# Fitting a nanobody to a Duganella transcriptional regulator

How do you grip a surface that is part grease and part exposed backbone? That was the problem posed by this site on a transcriptional regulator from Duganella. Its aromatic and aliphatic side chains lay among charged groups and polar loops, and burying a polar group is costly unless something replaces its hydrogen bonds to water.

The target sequence: METTSGKGSKFLRYVQGEGKSYAALTQAVSAQRYLGQRVRFQARIKSREVSAWTGLWMRVDGRTPGSLAFYNSQDKPITGTSDWQTRSVTLDVPEEATTINFGVINAGTGQVWIDELSFEVVGKDVPVDSFQRNKLPESPTL

The starting binder, a 114-residue nanobody: DVQLQESGGGLVQAGGSLRLSCAASGSLLNELAVGWWRQAPGKEREFVARIILETITQLADSVKGRFTISIDSAENTLALQMNRLKPEDTAVYYCFAEFYRKYWGQGTQVTVSS

A model of the two together, with the target as the first chain:
Amino acid sequence: METTSGKGSKFLRYVQGEGKSYAALTQAVSAQRYLGQRVRFQARIKSREVSAWTGLWMRVDGRTPGSLAFYNSQDKPITGTSDWQTRSVTLDVPEEATTINFGVINAGTGQVWIDELSFEVVGKDVPVDSFQRNKLPESPTL
Amino acid sequence: DVQLQESGGGLVQAGGSLRLSCAASGSLLNELAVGWWRQAPGKEREFVARIILETITQLADSVKGRFTISIDSAENTLALQMNRLKPEDTAVYYCFAEFYRKYWGQGTQVTVSS
Repeated sequence: METTSGKGSKFLRYVQGEGKSYAALTQAVSAQRYLGQRVRFQARIKSREVSAWTGLWMRVDGRTPGSLAFYNSQDKPITGTSDWQTRSVTLDVPEEATTINFGVINAGTGQVWIDELSFEVVGKDVPVDSFQRNKLPESPTL
Repeated sequence: DVQLQESGGGLVQAGGSLRLSCAASGSLLNELAVGWWRQAPGKEREFVARIILETITQLADSVKGRFTISIDSAENTLALQMNRLKPEDTAVYYCFAEFYRKYWGQGTQVTVSS
């Protein structure tokens, strides 16, 4: 993985090695200033020849096993080559949270850049992102 | 610190199935990646399967279509379902987890006889 830093630009590049075929840029912050709040992580993303998919992710952790909130953008994948676009992950931070982890995942090969990162409290009118588990089937499955 | 303990290994005939389980003292979903590696006698440890950020599944080419990896978040266990086993699958299987640190289990022996 390569990362380069300029004014506002970050570089994420993955060269596939044996036994590994993903790259992740990760940052952790204390949840203390965000308890009880809704937080949006936003960035601009540019991709080149992304073989699987790339996207932003965020996970809110506490002292108990499992995440308190999580979303990784897999249901809205960025693939291949695309110019700069804005993406975000918005999650609620419960009072028992201790840590918020966030970043970008490249689930295969290719190059990914992120820029103009923001991490801010938003109002409840901004919808929370949720992973597929919150959706119920419209018909029974057997 | 995360402690990992594998179970479910044993002796099985070629073509058979085994299910490995890995219990963890810390949340597997709090890791960046969790998975399985294996080491046959006289060989280096090799990648088998992993789950990244809860939903991204990767399998080694040699096991695709035969092995399935999953997390039971309620039991906080990582499972490896191994079907259509071959003698070349014989190895010690290790559970692993990684984020800021890497953690390995002690291993469980899988032996596939002809």

Numbering runs sequentially along each chain rather than by an antibody scheme. All structures and binding effects here were computed, and experiments might disagree. Each mutant was built on, and compared with, the best design so far, which I'll call the baseline.

## N30I+I52D

We begin with a pair of substitutions. Binder Asn30, in CDR1, hydrogen-bonded to target Asp61 and, through its backbone, to target Arg59. Binder Ile52, in CDR2, rested against target Tyr22.

For N30I+I52D, the model expected binding to fall sharply, and it found no reliable pose. Losing a polar contact or putting a charge against a ring could each have hurt, but this mutant could not separate them.

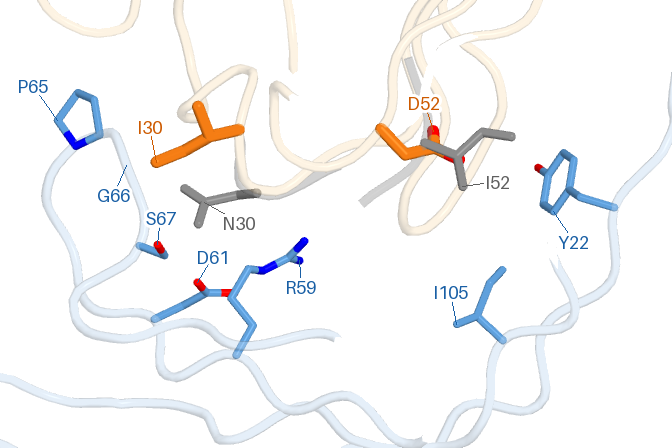
N30I+I52D overlaid on the baseline pose, with old side chains gray, new ones orange, and target residues, including Tyr22, Arg59 and Asp61, blue. These views use one predicted model apiece and draw its polar contacts as dashes; the text goes by what most predictions agree on, which may be fewer bonds.

## N30A

Here only binder Asn30 changed, its amide beside target Asp61 trimmed away. The short version for N30A: much worse predicted binding.

The binder could not be placed with confidence. Since alanine can still make backbone hydrogen bonds, the polar side chain was probably what mattered.

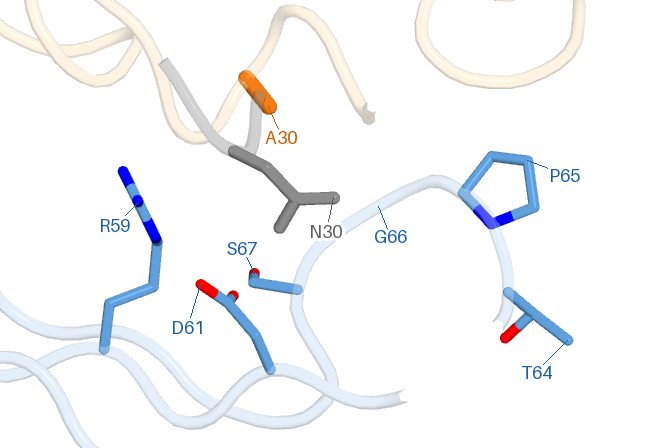
N30A overlaid on the baseline pose near target Arg59 and Asp61.

## E54T

In CDR2, Glu54 hydrogen-bonded to target Ser67 and leaned on target Phe70. When E54T went into the binder, predicted affinity held about level.

Threonine lost the hydrogen bond and only grazed Phe70, suggesting that glutamate's contacts brought little net benefit. The baseline kept Glu54.

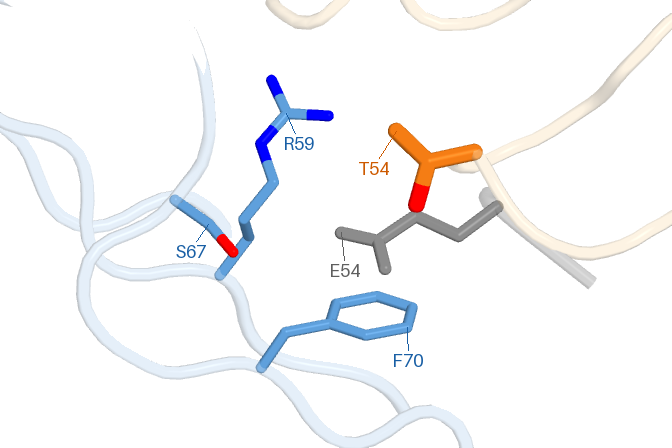
E54T beside target Ser67 and Phe70.

## S27L

Back in CDR1, Ser27 sat against target Pro65 and hydrogen-bonded to the backbone of target Gly66. Modeling suggested that, upon S27L, the binder lost much of its affinity.

No convincing pose emerged. Leucine both added bulk and removed a hydroxyl, and either might have been responsible.

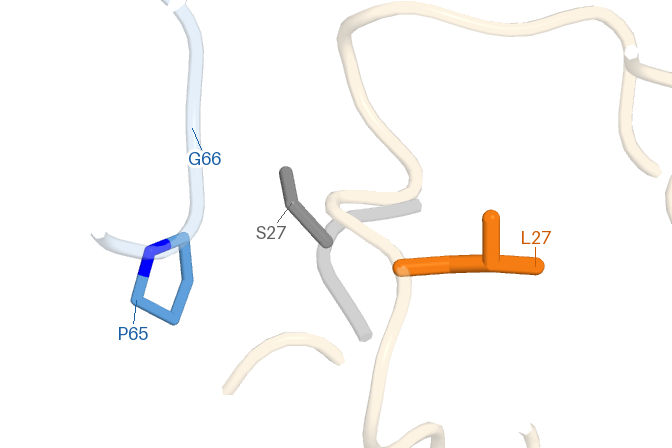
S27L overlaid on the baseline pose at target Pro65 and Gly66.

## S27A

Alanine removed the same hydroxyl, the partner of target Gly66, without adding bulk. The binder bearing S27A was predicted to stick far less well than the baseline.

Again the pose was uncertain. Crowding could hardly explain this result, so the missing hydrogen bond became the simplest reading of both mutants.

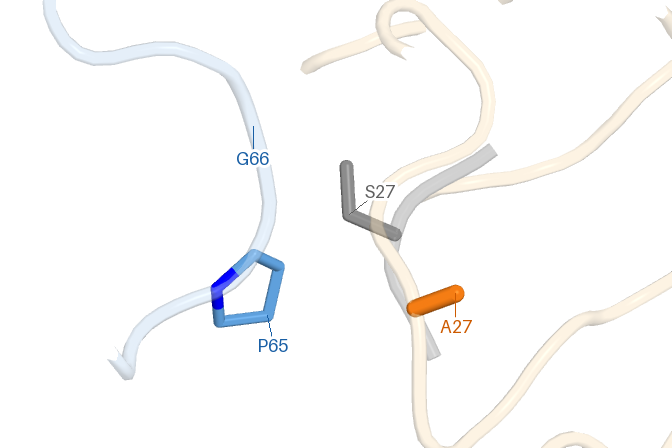
S27A superimposed on the baseline pose beside target Pro65 and Gly66.

## R50W

Arg50, in CDR2, lay along target Lys20 and Tyr22. For R50W, the model expected binding to fall.

It offered no dependable geometry. Perhaps a rigid indole could not follow the surface as arginine's long, flexible, polar-tipped chain had.

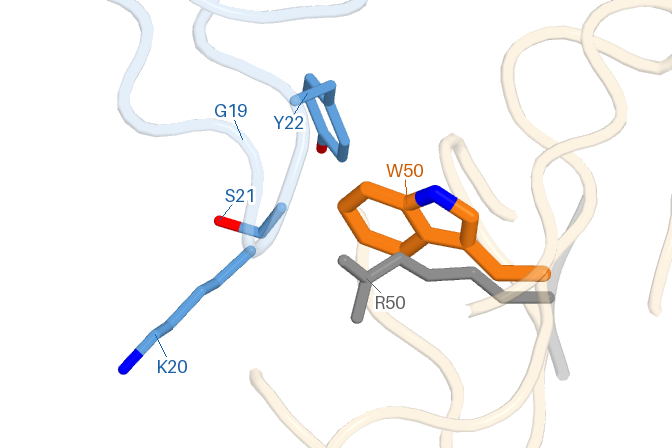
R50W near target Lys20, Ser21 and Tyr22.

## I52T

Binder Ile52, against target Tyr22, now became threonine, which is similarly branched but smaller and polar. The short version for I52T: worse predicted binding.

The pose was unresolved. A preference for hydrocarbon against that ring would fit this result and the earlier pair containing aspartate.

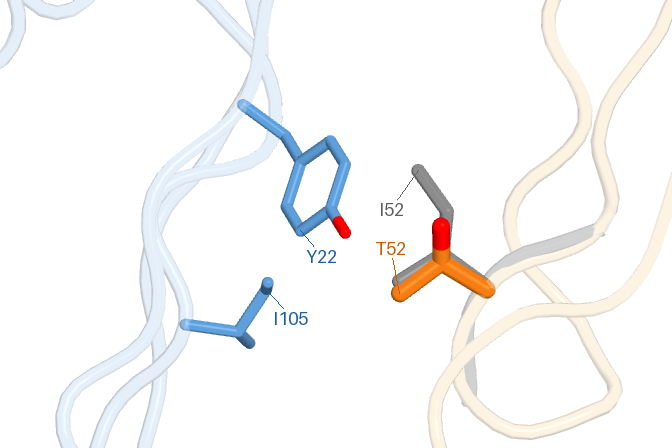
I52T overlaid on the baseline pose near target Tyr22 and Ile105.

## E54P

We return to binder Glu54, the neighbour of target Ser67 and Phe70. With E54P in the binder, computed affinity fell.

There was no trustworthy pose to inspect. Because threonine had been tolerated, the likely trouble was proline itself, which restricts the backbone and lacks an amide hydrogen.

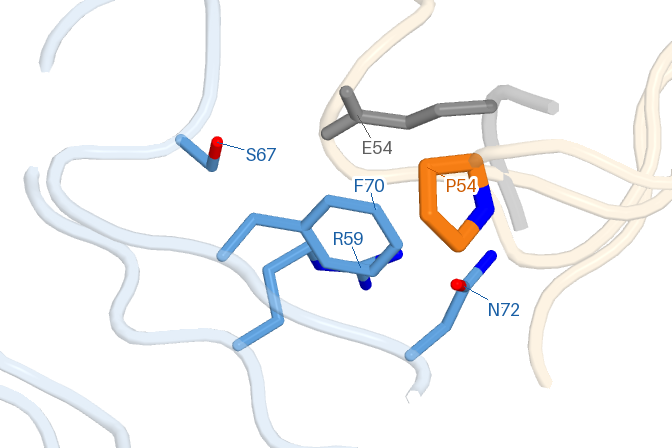
E54P superimposed on the baseline pose near target Ser67, Phe70 and Asn72.

## R50Q

Glutamine offered a shorter, neutral replacement for binder Arg50 alongside target Lys20 and Tyr22. Modeling suggested that R50Q cost the binder a great deal of affinity.

The model could not settle on a complex. Taken with tryptophan, this pointed to a need for arginine's reach, its charged tip, or both.

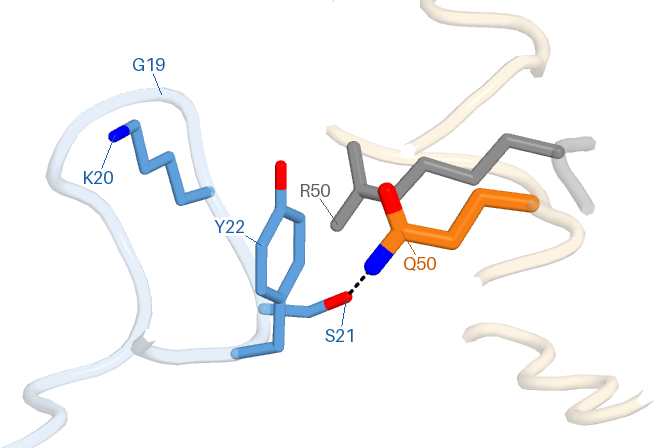
R50Q alongside target Lys20, Ser21 and Tyr22.

## Q58D

Gln58, in CDR2, hydrogen-bonded to the backbone of target Ser21. The binder bearing Q58D was expected to hold on far more weakly than the baseline.

Its placement was uncertain, but aspartate is shorter, charged and unable to donate a side-chain hydrogen bond, any of which might have mattered. The starting design remained the baseline.

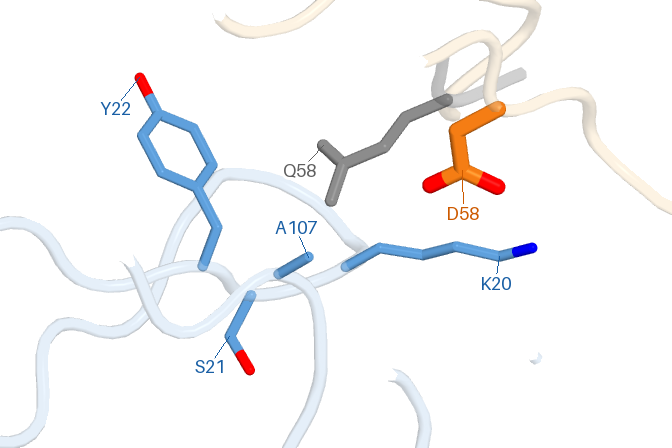
Q58D near target Ser21 and Ala107.

## N30H

Binder Asn30, the partner of target Arg59 and Asp61, next became histidine. For N30H, the model expected binding to rise, and this mutant became the baseline.

His30 kept the backbone bond to Arg59, lay against target Asp61 and Gly66, and hydrogen-bonded to the backbones of target Thr64 and Gly66. The imidazole apparently combined a flat packing surface with the polar atoms that alanine and isoleucine lacked.

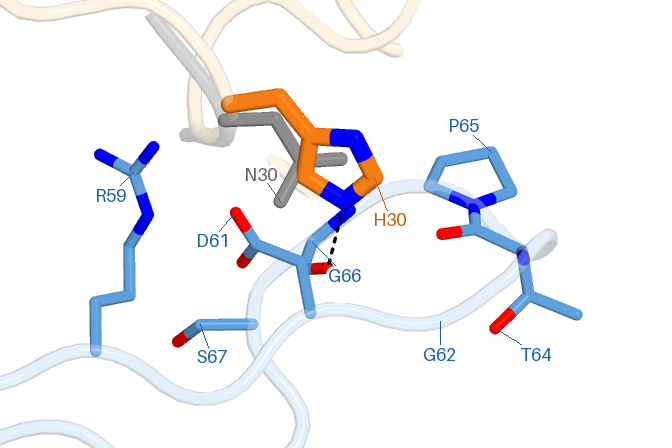
N30H among target Arg59, Asp61, Thr64 and Gly66.

## L29S+Y100F

Binder Leu29 touched target Gly66 and made a backbone hydrogen bond to target Arg59. Tyr100, in CDR3, only brushed target Thr26, Gln27, Ala28 and Asn101. The short version for L29S+Y100F: better predicted binding. Both substitutions were carried forward.

Ser29 kept leucine's contacts and added a hydrogen bond to the Gly66 backbone, while Phe100 settled onto Ala28. Elsewhere, binder His30 stopped packing against Gly66, and binder Leu53 lost a backbone bond to target Asn72. The gains presumably outweighed these losses, though neither substitution could be credited alone.

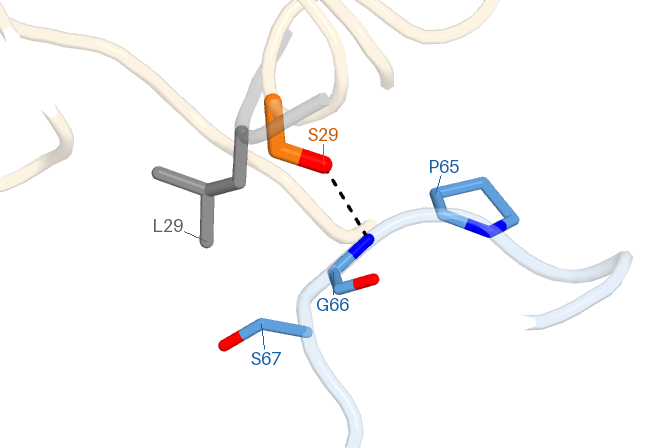
L29S beside target Pro65, Gly66 and Ser67.

## S29T

The binder's new Ser29, bonded to target Arg59 and Gly66, then gained a methyl group. When S29T went in, predicted affinity stayed about the same.

Threonine reproduced serine's contacts, so the methyl seemed to fit without contributing. Serine stayed in the baseline.

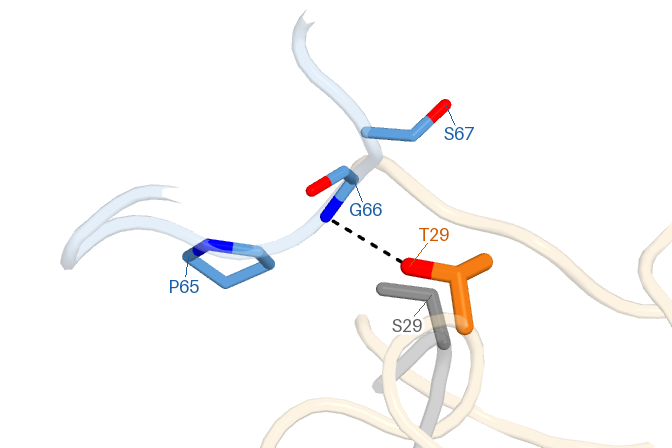
S29T beside target Pro65, Gly66 and Ser67.

## I56F+F100I

Ile56, in CDR2, nestled among target Trp53, Ile105 and Ala107, while binder Phe100 covered target Ala28. Modeling suggested that, upon I56F+F100I, the binder suffered a large loss of affinity.

Phe56 kept Trp53 and Ala107 but lost Ile105, and Ile100 made no consistent contact. Both positions stayed hydrophobic, so shape was the likely problem, at either position or both.

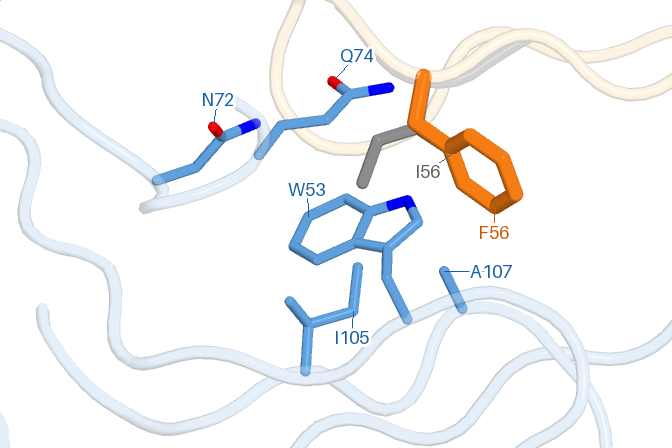
I56F among target Trp53, Ile105 and Ala107.

## F99Y

Phe99, in CDR3, rested on target Thr26 and Asn101. The binder bearing F99Y was predicted to stick better than the baseline, and replaced it.

Tyr99 preserved that packing and added a hydrogen bond to Asn101. The ring had apparently been well placed already, so one extra hydroxyl could reach a polar partner.

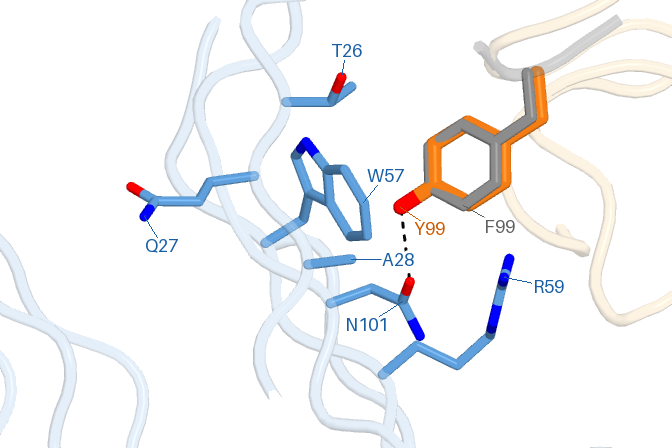
F99Y near target Thr26 and Asn101.

## I56M

Binder Ile56, still against target Trp53, Ile105 and Ala107, became unbranched methionine. For I56M, the model expected binding to weaken.

Methionine touched the same residues, so the contacts did not explain the loss. Immobilizing a more flexible chain may have carried a cost. Isoleucine stayed.

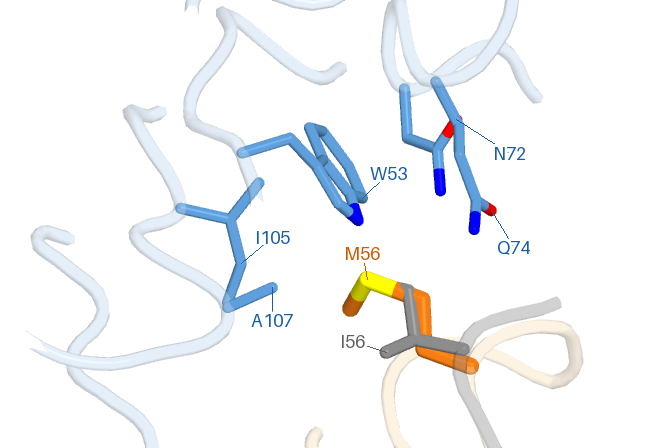
I56M among target Trp53, Ile105 and Ala107.

## R50A

In this baseline, binder Arg50 lay against target Tyr22 and hydrogen-bonded to target Ser21 and the backbone of target Lys20. The short version for R50A: binding was predicted to weaken.

Alanine made no lasting contact, and binder Ile56 also lost touch with target Ile105. Arginine, which was retained, may therefore have helped seat CDR2 as well as making its own bonds.

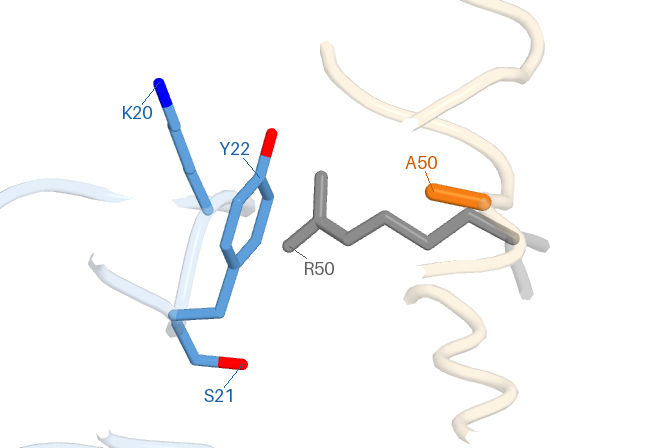
R50A facing target Lys20, Ser21 and Tyr22.

## L29S+N30H+F99Y+Y100F

The best design overall carried these four substitutions: DVQLQESGGGLVQAGGSLRLSCAASGSLSHELAVGWWRQAPGKEREFVARIILETITQLADSVKGRFTISIDSAENTLALQMNRLKPEDTAVYYCFAEYFRKYWGQGTQVTVSS

It was predicted to bind far better than the starting nanobody, with moderate confidence in the modelled interface.

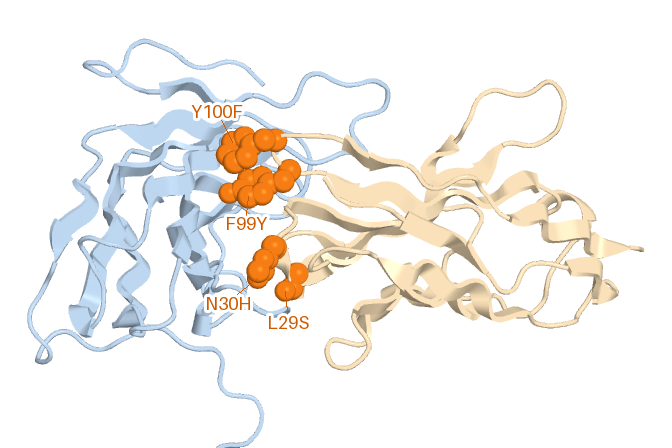
The final complex, with the target pale blue, the binder pale orange, and the side chains of L29S+N30H+F99Y+Y100F as orange spheres.

So what did this target want? In CDR1, the predictions favored side chains that could hydrogen-bond to the target backbone around Thr64 and Gly66: serine at 27, histidine at 30, and serine or threonine at 29. Meanwhile, the backbone of binder residues 29 to 31 held target Arg59.

In CDR2, they favored long, charged Arg50 and nonpolar Ile52 against target Tyr22, and branched Ile56 by target Trp53 and Ile105. They preferred neutral glutamine at binder position 58, which ended up bonded to the backbone of target Ala107. Binder Leu53 and Thr55 also made contacts but were never varied, and position 54 tolerated threonine. In CDR3, they favored Tyr99 reaching target Asn101 and Phe100 over target Ala28, although position 100 only ever changed in pairs.

On the binder, they argued against nonpolar side chains at 27 and 30, replacing Arg50, polarity at 52, proline at 54, methionine at 56 and aspartate at 58. Every predicted gain came with a new hydrogen bond from a position that already touched the target.